The target is a META domain-containing protein from Deinococcus, and the sequence here may be just one domain of it.

Target sequence: MLTLLAALSLLPGPVWSLTRITPAGRESFTLGPRLTPPSLTLSRLALPTGTLGVTGTTGCSPLKGRVTVRGAAVRFTVLNAGTTERCPDHALGLREDFLRLLSGATRSEVRDQTLILSGAAGELVFTRRSAGPRGP

The binder is an antibody Fv, which starts as: VH: EVQLVESGGGLVQPGGSLRLSCAASGFTLSDYKMHWVRQAPGKGLEWVASILTRYGRTSYADSVKGRFTISADTSKNTAYLQMNSLRAEDTAVYYCARDLRPVYTYYGLEAMAYWGQGTLVTVSS VL: DIQMTQSPSSLSASVGDRVTITCRASQSISDYLAWYQQKPGKAPKLLIYSASSLQSGVPSRFSGSRSGTDFTLTISSLQPEDFATYYCQQDLNYPLTFGQGTKVEIK

Computed backbone of the complex, before any changes:
């Protein structure tokens, strides 16, 4: 099991694309092809020890923030999630729940190609985007 | 059981105003996108307006922008269409309709699965 | 704006016939297309959503398909109660747009 910090020592830095969301008290939902997945990229910046920069997308708007990491413990701070003006109506619920669960996450786990963020609000499961021959 | 009941149609002179109501039962109105669709006598269907109350979104056909306002009262589980500056070409049966799935299911599917019976608006001198 | 062009505008068919109605989008809409049935004096009724998914309670003789921007509603064996006007509708972008309708008459 790799910690979130240990995973960043591997270059190039991974893109984590959401593949499953489970809000507390609701059934797990696996993202299908009709939704653009939310994603995160973490970076080491000139920041306090244990703090990483967060960039990505909510699926339809840009995402910027920070995460403090201490072992498996995490705390995300969303600095900017953009506006919803360009979001299609069908993406609004996922964006809302993604941001809520991200902001409520207290624990992280990295296993091979999978990142799991969890807390009282629910669980987010991401898959590392392949850096294979075709890219992204 | 999902039901939608329109009311408020009638005869009105050009330049007049009318407010349509769509009383919803069997579901929570703010969980779904709601629509007004109209049909002029002997003609096809025309989308008029949509509201997604949960996210404060409204959208309008160009033919009604600035004259019509879609709204909802969640305490009464009712959607409204305020129609101002009415014209003869606004004469139609007005239907309210609800999308198939609630916004929180993430399926990204929108189709008008439930319809009211319609209410007739006649704009005539 | 996305224009939806239906054909034919009307048709006559006998009970038991296979009926095909087509709808073409002016640009790609993926599978964001619905089919509705409307009988005289009644509200429209959803038949097909997501281009090919059958709505609950709709008889299995109705089916939908997609090829690129061309969409087809098929009634495999026309029944007397299928006398109606049929509309396609795209739900990808505002303004939401319907085809002009296809009137199916039973002979």

The site centers on a helical stretch from Asp89 to Asp97, flanked by loops carrying Arg26, Phe29, Arg34 and Cys87. Binder residues take the prefix H: or L: for the heavy or light chain, target residues take none, and numbering is sequential along each chain. All structures are modeled, and every verdict on binding is a prediction drawn from them, not a measurement. Each design makes swaps in the parent, the best design up to that point.

## Design 1: Serine and aspartate

Problem: H:Arg57 in CDR-H2 forms a salt bridge with Asp89, hydrogen-bonds to the backbone of Thr84 and Cys87, and rests against Leu92. L:Tyr32 in CDR-L1 lies against Arg34 and His90, hydrogen-bonding to the latter. What does H:Arg57→Ser/L:Tyr32→Asp do?

Solution: The calculation strongly disfavors it, and no reliable pose emerges. Serine lacks arginine's reach and charge, and aspartate lacks tyrosine's ring, so either loss could be responsible.

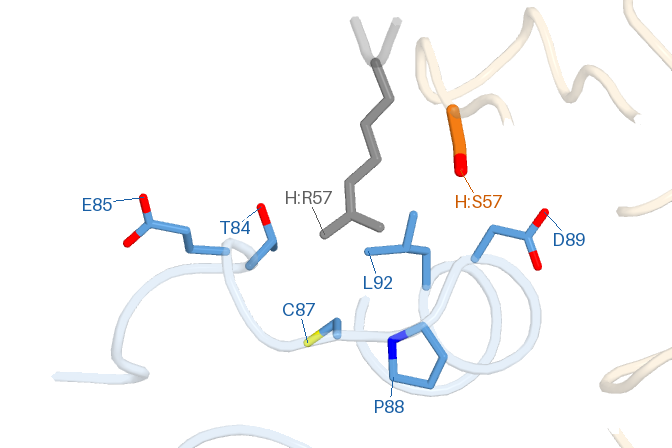
H:Arg57→Ser near Thr84, Cys87, Asp89 and Leu92, with the old side chain gray, the new one orange and target residues blue. These views use one predicted model apiece and draw its polar contacts as dashes; a bond that most other predictions lack is treated as absent in the text.

## Design 2: Two heavy-chain tyrosines

Problem: H:Tyr55 in CDR-H2 covers Leu92 and Glu96 and hydrogen-bonds to Glu96. H:Tyr104 in CDR-H3 touches Arg26 and bonds to it through the backbone. How does H:Tyr55→Ser/H:Tyr104→Ile fare?

Solution: It is predicted to diminish binding sharply, and the model cannot place the antibody with confidence. Serine keeps a hydroxyl but probably cannot reach Glu96 or cover Leu92. The isoleucine may contribute too.

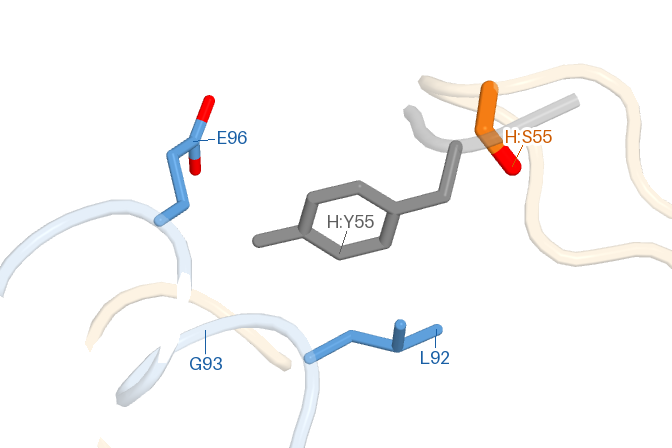
H:Tyr55→Ser, overlaid on the parent's pose, beside Leu92, Gly93 and Glu96.

## Design 3: Lysine, glutamine and aspartate

Problem: H:Tyr106 in CDR-H3 nestles among Ile21, Phe29, Gly93, Leu94 and Asp97, hydrogen-bonding to Asp97. H:Arg57 still holds Asp89 and the nearby backbone, and L:Tyr32 meets Arg34 and His90. What follows from H:Arg57→Lys/H:Tyr106→Gln/L:Tyr32→Asp?

Solution: The trio is predicted to destabilize the complex. H:Lys57 keeps the links to Asp89 and Cys87 but loses Thr84 and Leu92. H:Gln106 finds no lasting partner, though H:Tyr107 picks up Ile21 and Gly93. L:Asp32 pairs with Arg34 while L:Asp31 loses that same salt bridge, so the new charge seems merely to replace its neighbor.

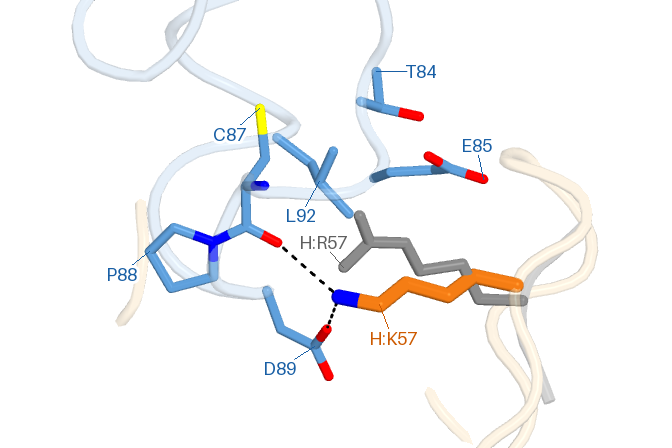
H:Arg57→Lys with Thr84, Cys87, Asp89 and Leu92.

## Design 4: Exchanging rings

Problem: H:Tyr55 contacts Leu92 and Glu96, H:Arg57 bridges to Asp89, and H:Tyr107 leans on Phe29. Where does H:Tyr55→His/H:Arg57→Tyr/H:Tyr107→His lead?

Solution: A large loss of binding is predicted, with no trustworthy pose. Tyrosine cannot supply a salt bridge to Asp89, and histidine offers less nonpolar surface than the rings it replaces. These effects cannot be separated here.

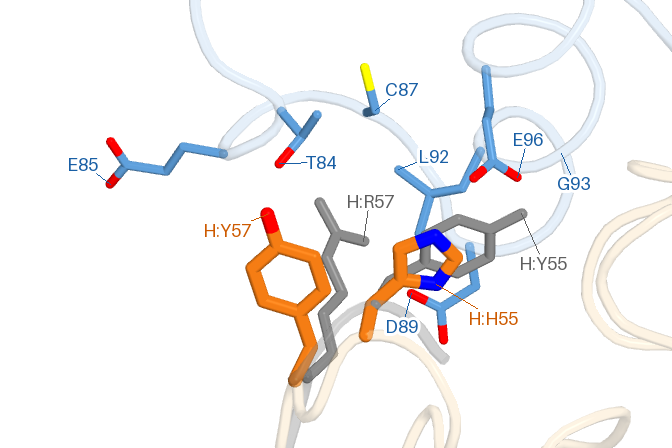
H:Arg57→Tyr/H:Tyr55→His, overlaid on the parent's pose, near Cys87, Asp89, Leu92 and Glu96.

## Design 5: Serine and leucine

Problem: H:Arg57 grips Asp89 and the backbone of Thr84 and Cys87, while H:Tyr106 occupies the patch around Phe29 and Leu94. What about H:Arg57→Ser/H:Tyr106→Leu?

Solution: This pair is heavily disfavored by the calculation and leaves the pose uncertain. Every design so far that removes the positive charge at H:57 lacks a reliable pose, whereas the lysine version keeps one. That suggests the charge matters, although it never changes alone.

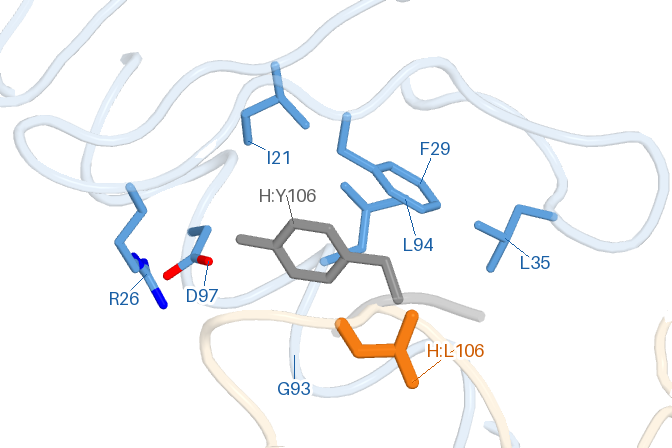
H:Tyr106→Leu among Ile21, Phe29, Gly93, Leu94 and Asp97.

## Design 6: Lysine beside Asp89

Problem: H:Leu52 in CDR-H2 sits against the negatively charged Asp89. What does H:Leu52→Lys do on its own?

Solution: It is predicted to destabilize the complex severely, and no dependable pose remains. Asp89 already pairs with H:Lys33 and H:Arg57, so another positive charge may crowd and repel them where leucine fits snugly.

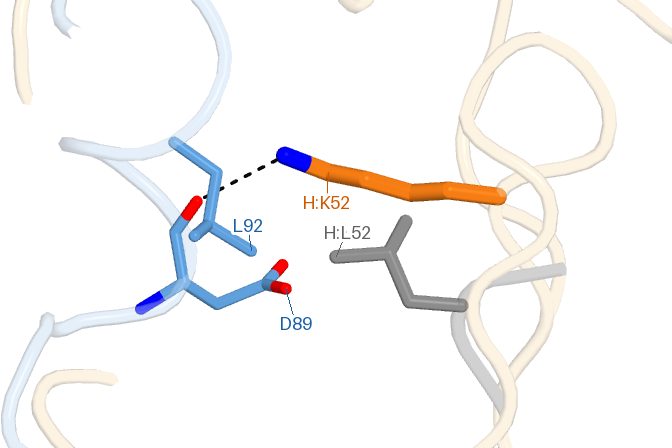
H:Leu52→Lys beside Asp89 and Leu92.

## Design 7: Neighbors in CDR-H3

Problem: H:Leu109 only grazes Arg34, and H:Glu110 hydrogen-bonds to the backbone of His90. What is the effect of H:Leu109→Pro/H:Glu110→Phe?

Solution: The pair is predicted to boost binding and becomes the parent. H:Pro109 settles against Arg34, and H:Phe110 against Asp89 and His90. H:Lys33 fits less closely to Asp89 but keeps its salt bridge. Plausibly, phenylalanine adds surface and removes a negative charge near Asp89 while proline stiffens the loop, though neither is tested alone.

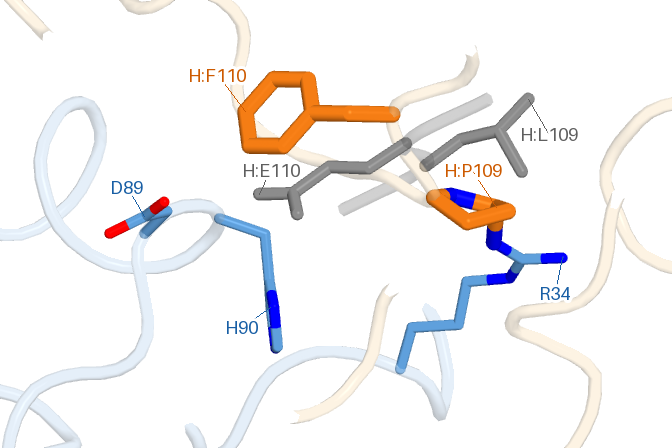
H:Leu109→Pro/H:Glu110→Phe with Arg34, Asp89 and His90.

## Design 8: Threonine and aspartate

Problem: H:Arg54 in CDR-H2 forms a salt bridge with Glu96, and L:Tyr32 both touches and hydrogen-bonds to His90. How does H:Arg54→Thr/L:Tyr32→Asp compare?

Solution: The calculation disfavors it. H:Thr54 makes no persistent contact. L:Asp32 gives up His90 and pairs with Arg34, which loses both L:Asp31 and L:Ser50. Once again, the added salt bridge appears to come at the expense of an existing one.

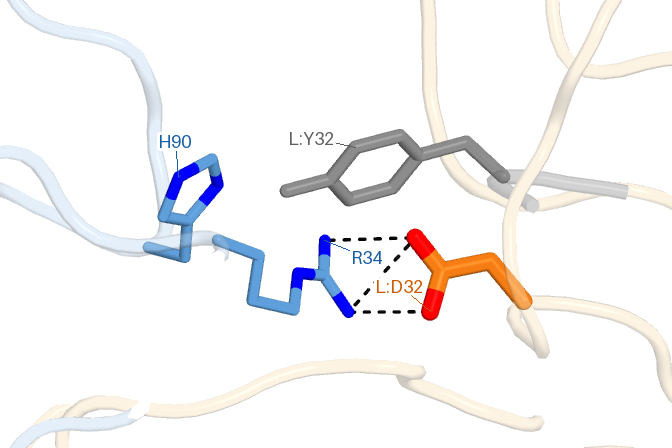
L:Tyr32→Asp beside Arg34 and His90.

## Design 9: Arginines and a histidine

Problem: H:Lys33 in CDR-H1 pairs with Asp89, and H:Tyr104 now just brushes Arg26 and Gly93. H:Tyr106 fills the Phe29 patch, hydrogen-bonding to Arg26 and Asp97. What comes of H:Lys33→Arg/H:Tyr104→His/H:Tyr106→Arg?

Solution: Predicted binding is essentially unchanged, so the parent stays. H:Arg33 preserves the salt bridge, while H:His104 and H:Arg106 make only glancing contacts. H:Tyr107 gains Ile21, Gly93 and Leu94, which may compensate for the lost ring. Arg34 loses its hydrogen bonds to H:Gly108 and L:Ser50.

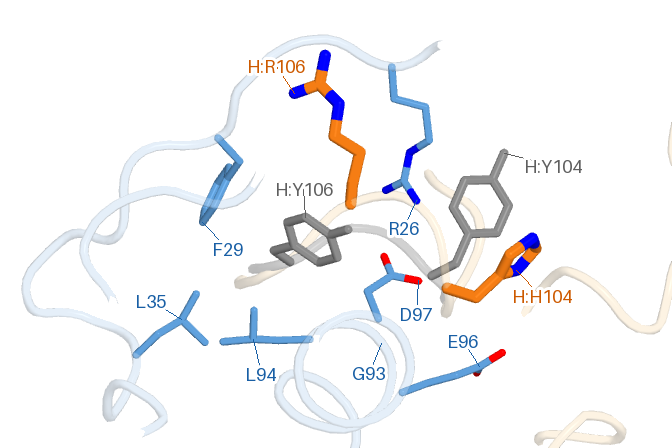
H:Tyr104→His/H:Tyr106→Arg near Arg26, Phe29, Gly93, Leu94 and Asp97.

## Design 10: One positive charge for another

Problem: H:Arg54 reaches Glu96 with a salt bridge. What happens with H:Arg54→Lys?

Solution: Binding is predicted to diminish. H:Lys54 merely skims Glu96, and Arg34 loses its bonds to H:Gly108 and L:Ser50. Since neither lysine nor threonine keeps the bridge, arginine's length and broad charged tip probably matter.

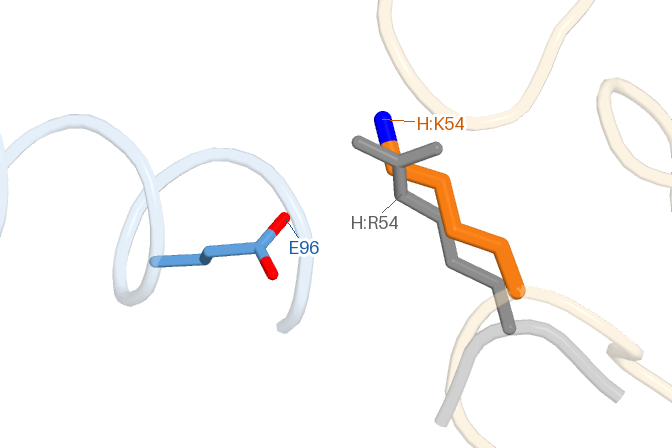
H:Arg54→Lys beside Glu96.

## Design 11: Arginines and an asparagine

Problem: H:Lys33 pairs with Asp89, and L:Tyr94 in CDR-L3 touches and hydrogen-bonds to the same residue. H:Tyr106 lies among Phe29, Leu94 and Asp97. What does H:Lys33→Arg/H:Tyr106→Arg/L:Tyr94→Asn bring?

Solution: It is predicted to stabilize the complex, and all three swaps carry forward. H:Arg33 adds close contact to its salt bridge, and L:Asn94 keeps the hydrogen bond to Asp89. H:Arg106 hardly meets the target, but H:Tyr107 takes over Gly93, Leu94 and the bond to Asp97. Arg34 again loses H:Gly108 and L:Ser50. Perhaps the smaller asparagine leaves arginine more room around Asp89.

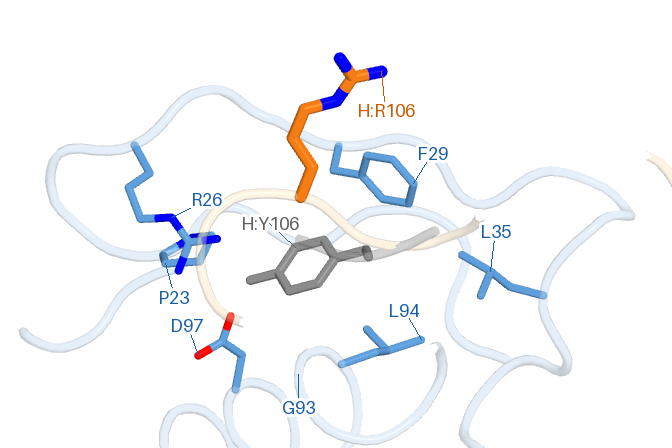
H:Tyr106→Arg near Arg26, Phe29, Gly93, Leu94 and Asp97.

## Design 12: Asparagine and alanine

Problem: H:Arg33 presses against Asp89 and pairs with its charge, while H:Tyr55 spans Leu92 and Glu96. How does H:Arg33→Asn/H:Tyr55→Ala turn out?

Solution: A steep drop in binding is predicted. H:Asn33 offers Asp89 only a neutral hydrogen bond, and H:Ala55 has no stable contact. H:Leu52, H:Tyr104 and H:Pro109 also lose contacts, suggesting that the whole interface loosens.

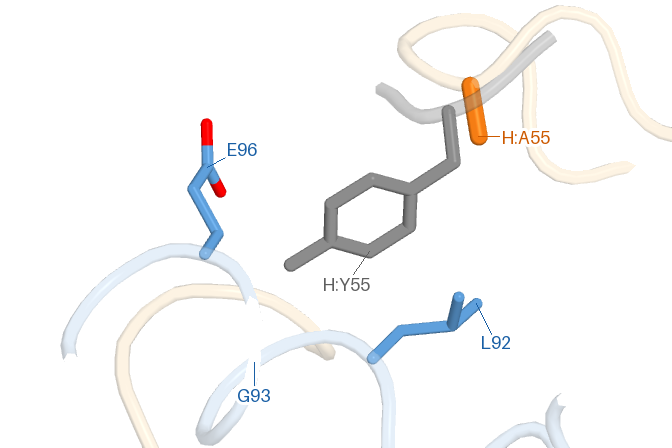
H:Tyr55→Ala beside Leu92, Gly93 and Glu96.

## Design 13: Glycine in CDR-L3

Problem: L:Leu92 rests against the target's His90 and hydrogen-bonds to it through the backbone. What does L:Leu92→Gly change?

Solution: The swap is disfavored by the calculation. L:Gly92 only brushes Pro88 and His90, and H:Pro109 slips off Arg34, although H:Arg106 gains Phe29 and L:Ser50 regains Arg34. The leucine side chain likely both covers His90 and steadies the backbone that bonds to it.

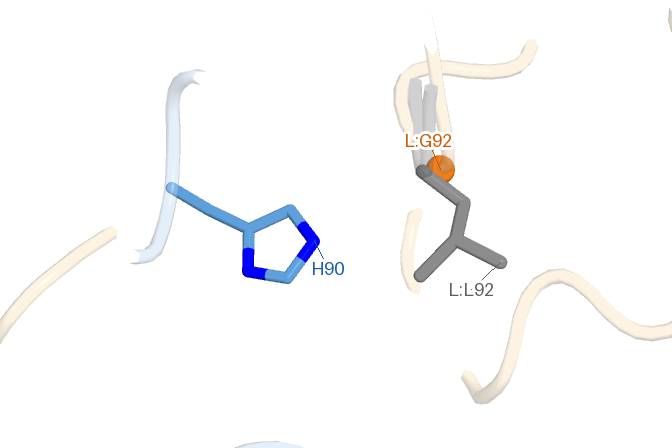
L:Leu92→Gly beside His90.

## Design 14: Histidine in CDR-H3

Problem: In this parent, H:Tyr104 hydrogen-bonds to Arg26 through its backbone. What does H:Tyr104→His do alone?

Solution: The calculation favors it, making it the new parent. H:His104 only skirts Arg26, Gly93, Glu96 and Asp97, so its own contacts do not explain the gain. The loop may settle differently, since H:Arg101 now bonds to the His90 backbone and H:Thr105 lies against Arg26. This design differs from the neutral Design 9 only by L:Tyr94→Asn, which implies that the asparagine helps in this setting.

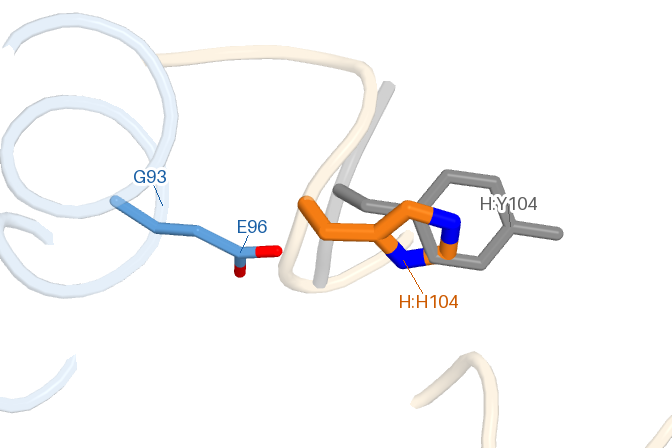
H:Tyr104→His near Gly93 and Glu96.

## Design 15: Glycine and tryptophan

Problem: H:Thr105 touches Arg26 and bonds to it through the backbone, while H:Gly108 has only faint contact with Leu35 and His90. What results from H:Thr105→Gly/H:Gly108→Trp?

Solution: The pair is predicted to diminish binding. H:Trp108 reaches Leu35, and the H:Gly105 backbone bonds to Asp97. However, H:Arg101 loses His90, H:Tyr107 loses its bond to Arg26, and H:Pro109 leaves Arg34. Added bulk, added flexibility or both probably reshape the loop.

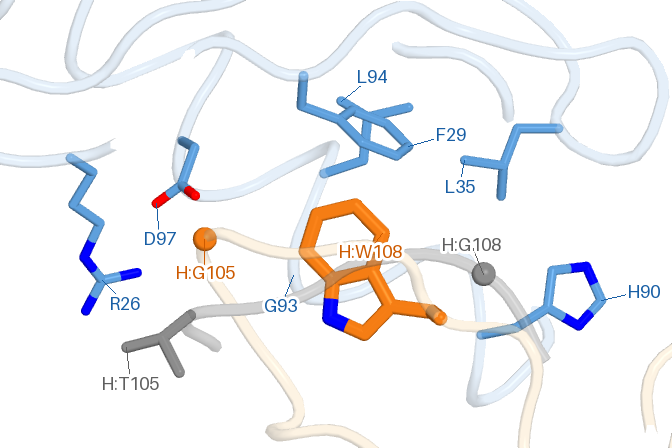
H:Thr105→Gly/H:Gly108→Trp near Arg26, Leu35, His90 and Asp97.

## What the target wants

Design 14 is the best overall, with a confidently modeled interface and predicted binding far stronger than at the start. It carries H:Lys33→Arg/H:Tyr104→His/H:Tyr106→Arg/H:Leu109→Pro/H:Glu110→Phe/L:Tyr94→Asn.

Final sequence: VH: EVQLVESGGGLVQPGGSLRLSCAASGFTLSDYRMHWVRQAPGKGLEWVASILTRYGRTSYADSVKGRFTISADTSKNTAYLQMNSLRAEDTAVYYCARDLRPVHTRYGPFAMAYWGQGTLVTVSS VL: DIQMTQSPSSLSASVGDRVTITCRASQSISDYLAWYQQKPGKAPKLLIYSASSLQSGVPSRFSGSRSGTDFTLTISSLQPEDFATYYCQQDLNNPLTFGQGTKVEIK

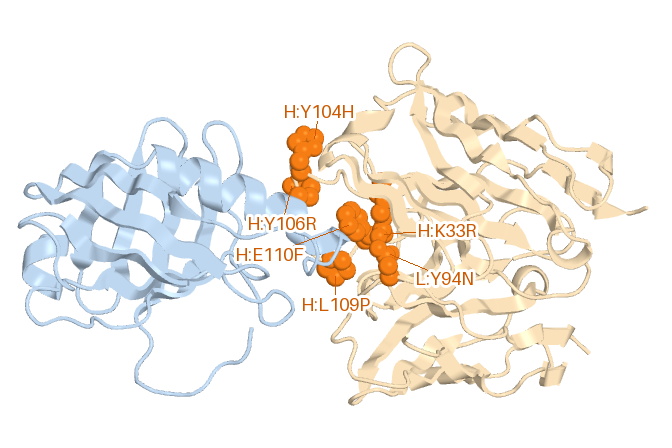
The whole final complex, with the target pale blue, the binder pale orange and side chains that differ from the start as orange spheres.

The predictions favor surrounding Asp89 with long positive side chains at H:33 and H:57, nonpolar ones at H:52 and H:110, and a compact hydrogen-bonding asparagine at L:94. Glu96 is best served by arginine at H:54 and by tyrosine at H:55, which also covers Leu92. His90 suits the company of H:Phe110, L:Tyr32 and L:Leu92, while Arg34 takes H:Pro109 and the charge of L:Asp31. The patch around Phe29, Leu94 and Asp97 appears to want a tyrosine, which H:107 can supply in place of H:106. Nearby, the models prefer histidine at H:104, with H:Thr105 against Arg26.

The calculations argue against lysine at H:52 or H:54 and glycine at L:92. With less certainty, since these swaps come in groups, they also discourage neutral residues at H:33 or H:57, smaller side chains at H:55, aspartate at L:32, and glycine at H:105 combined with tryptophan at H:108.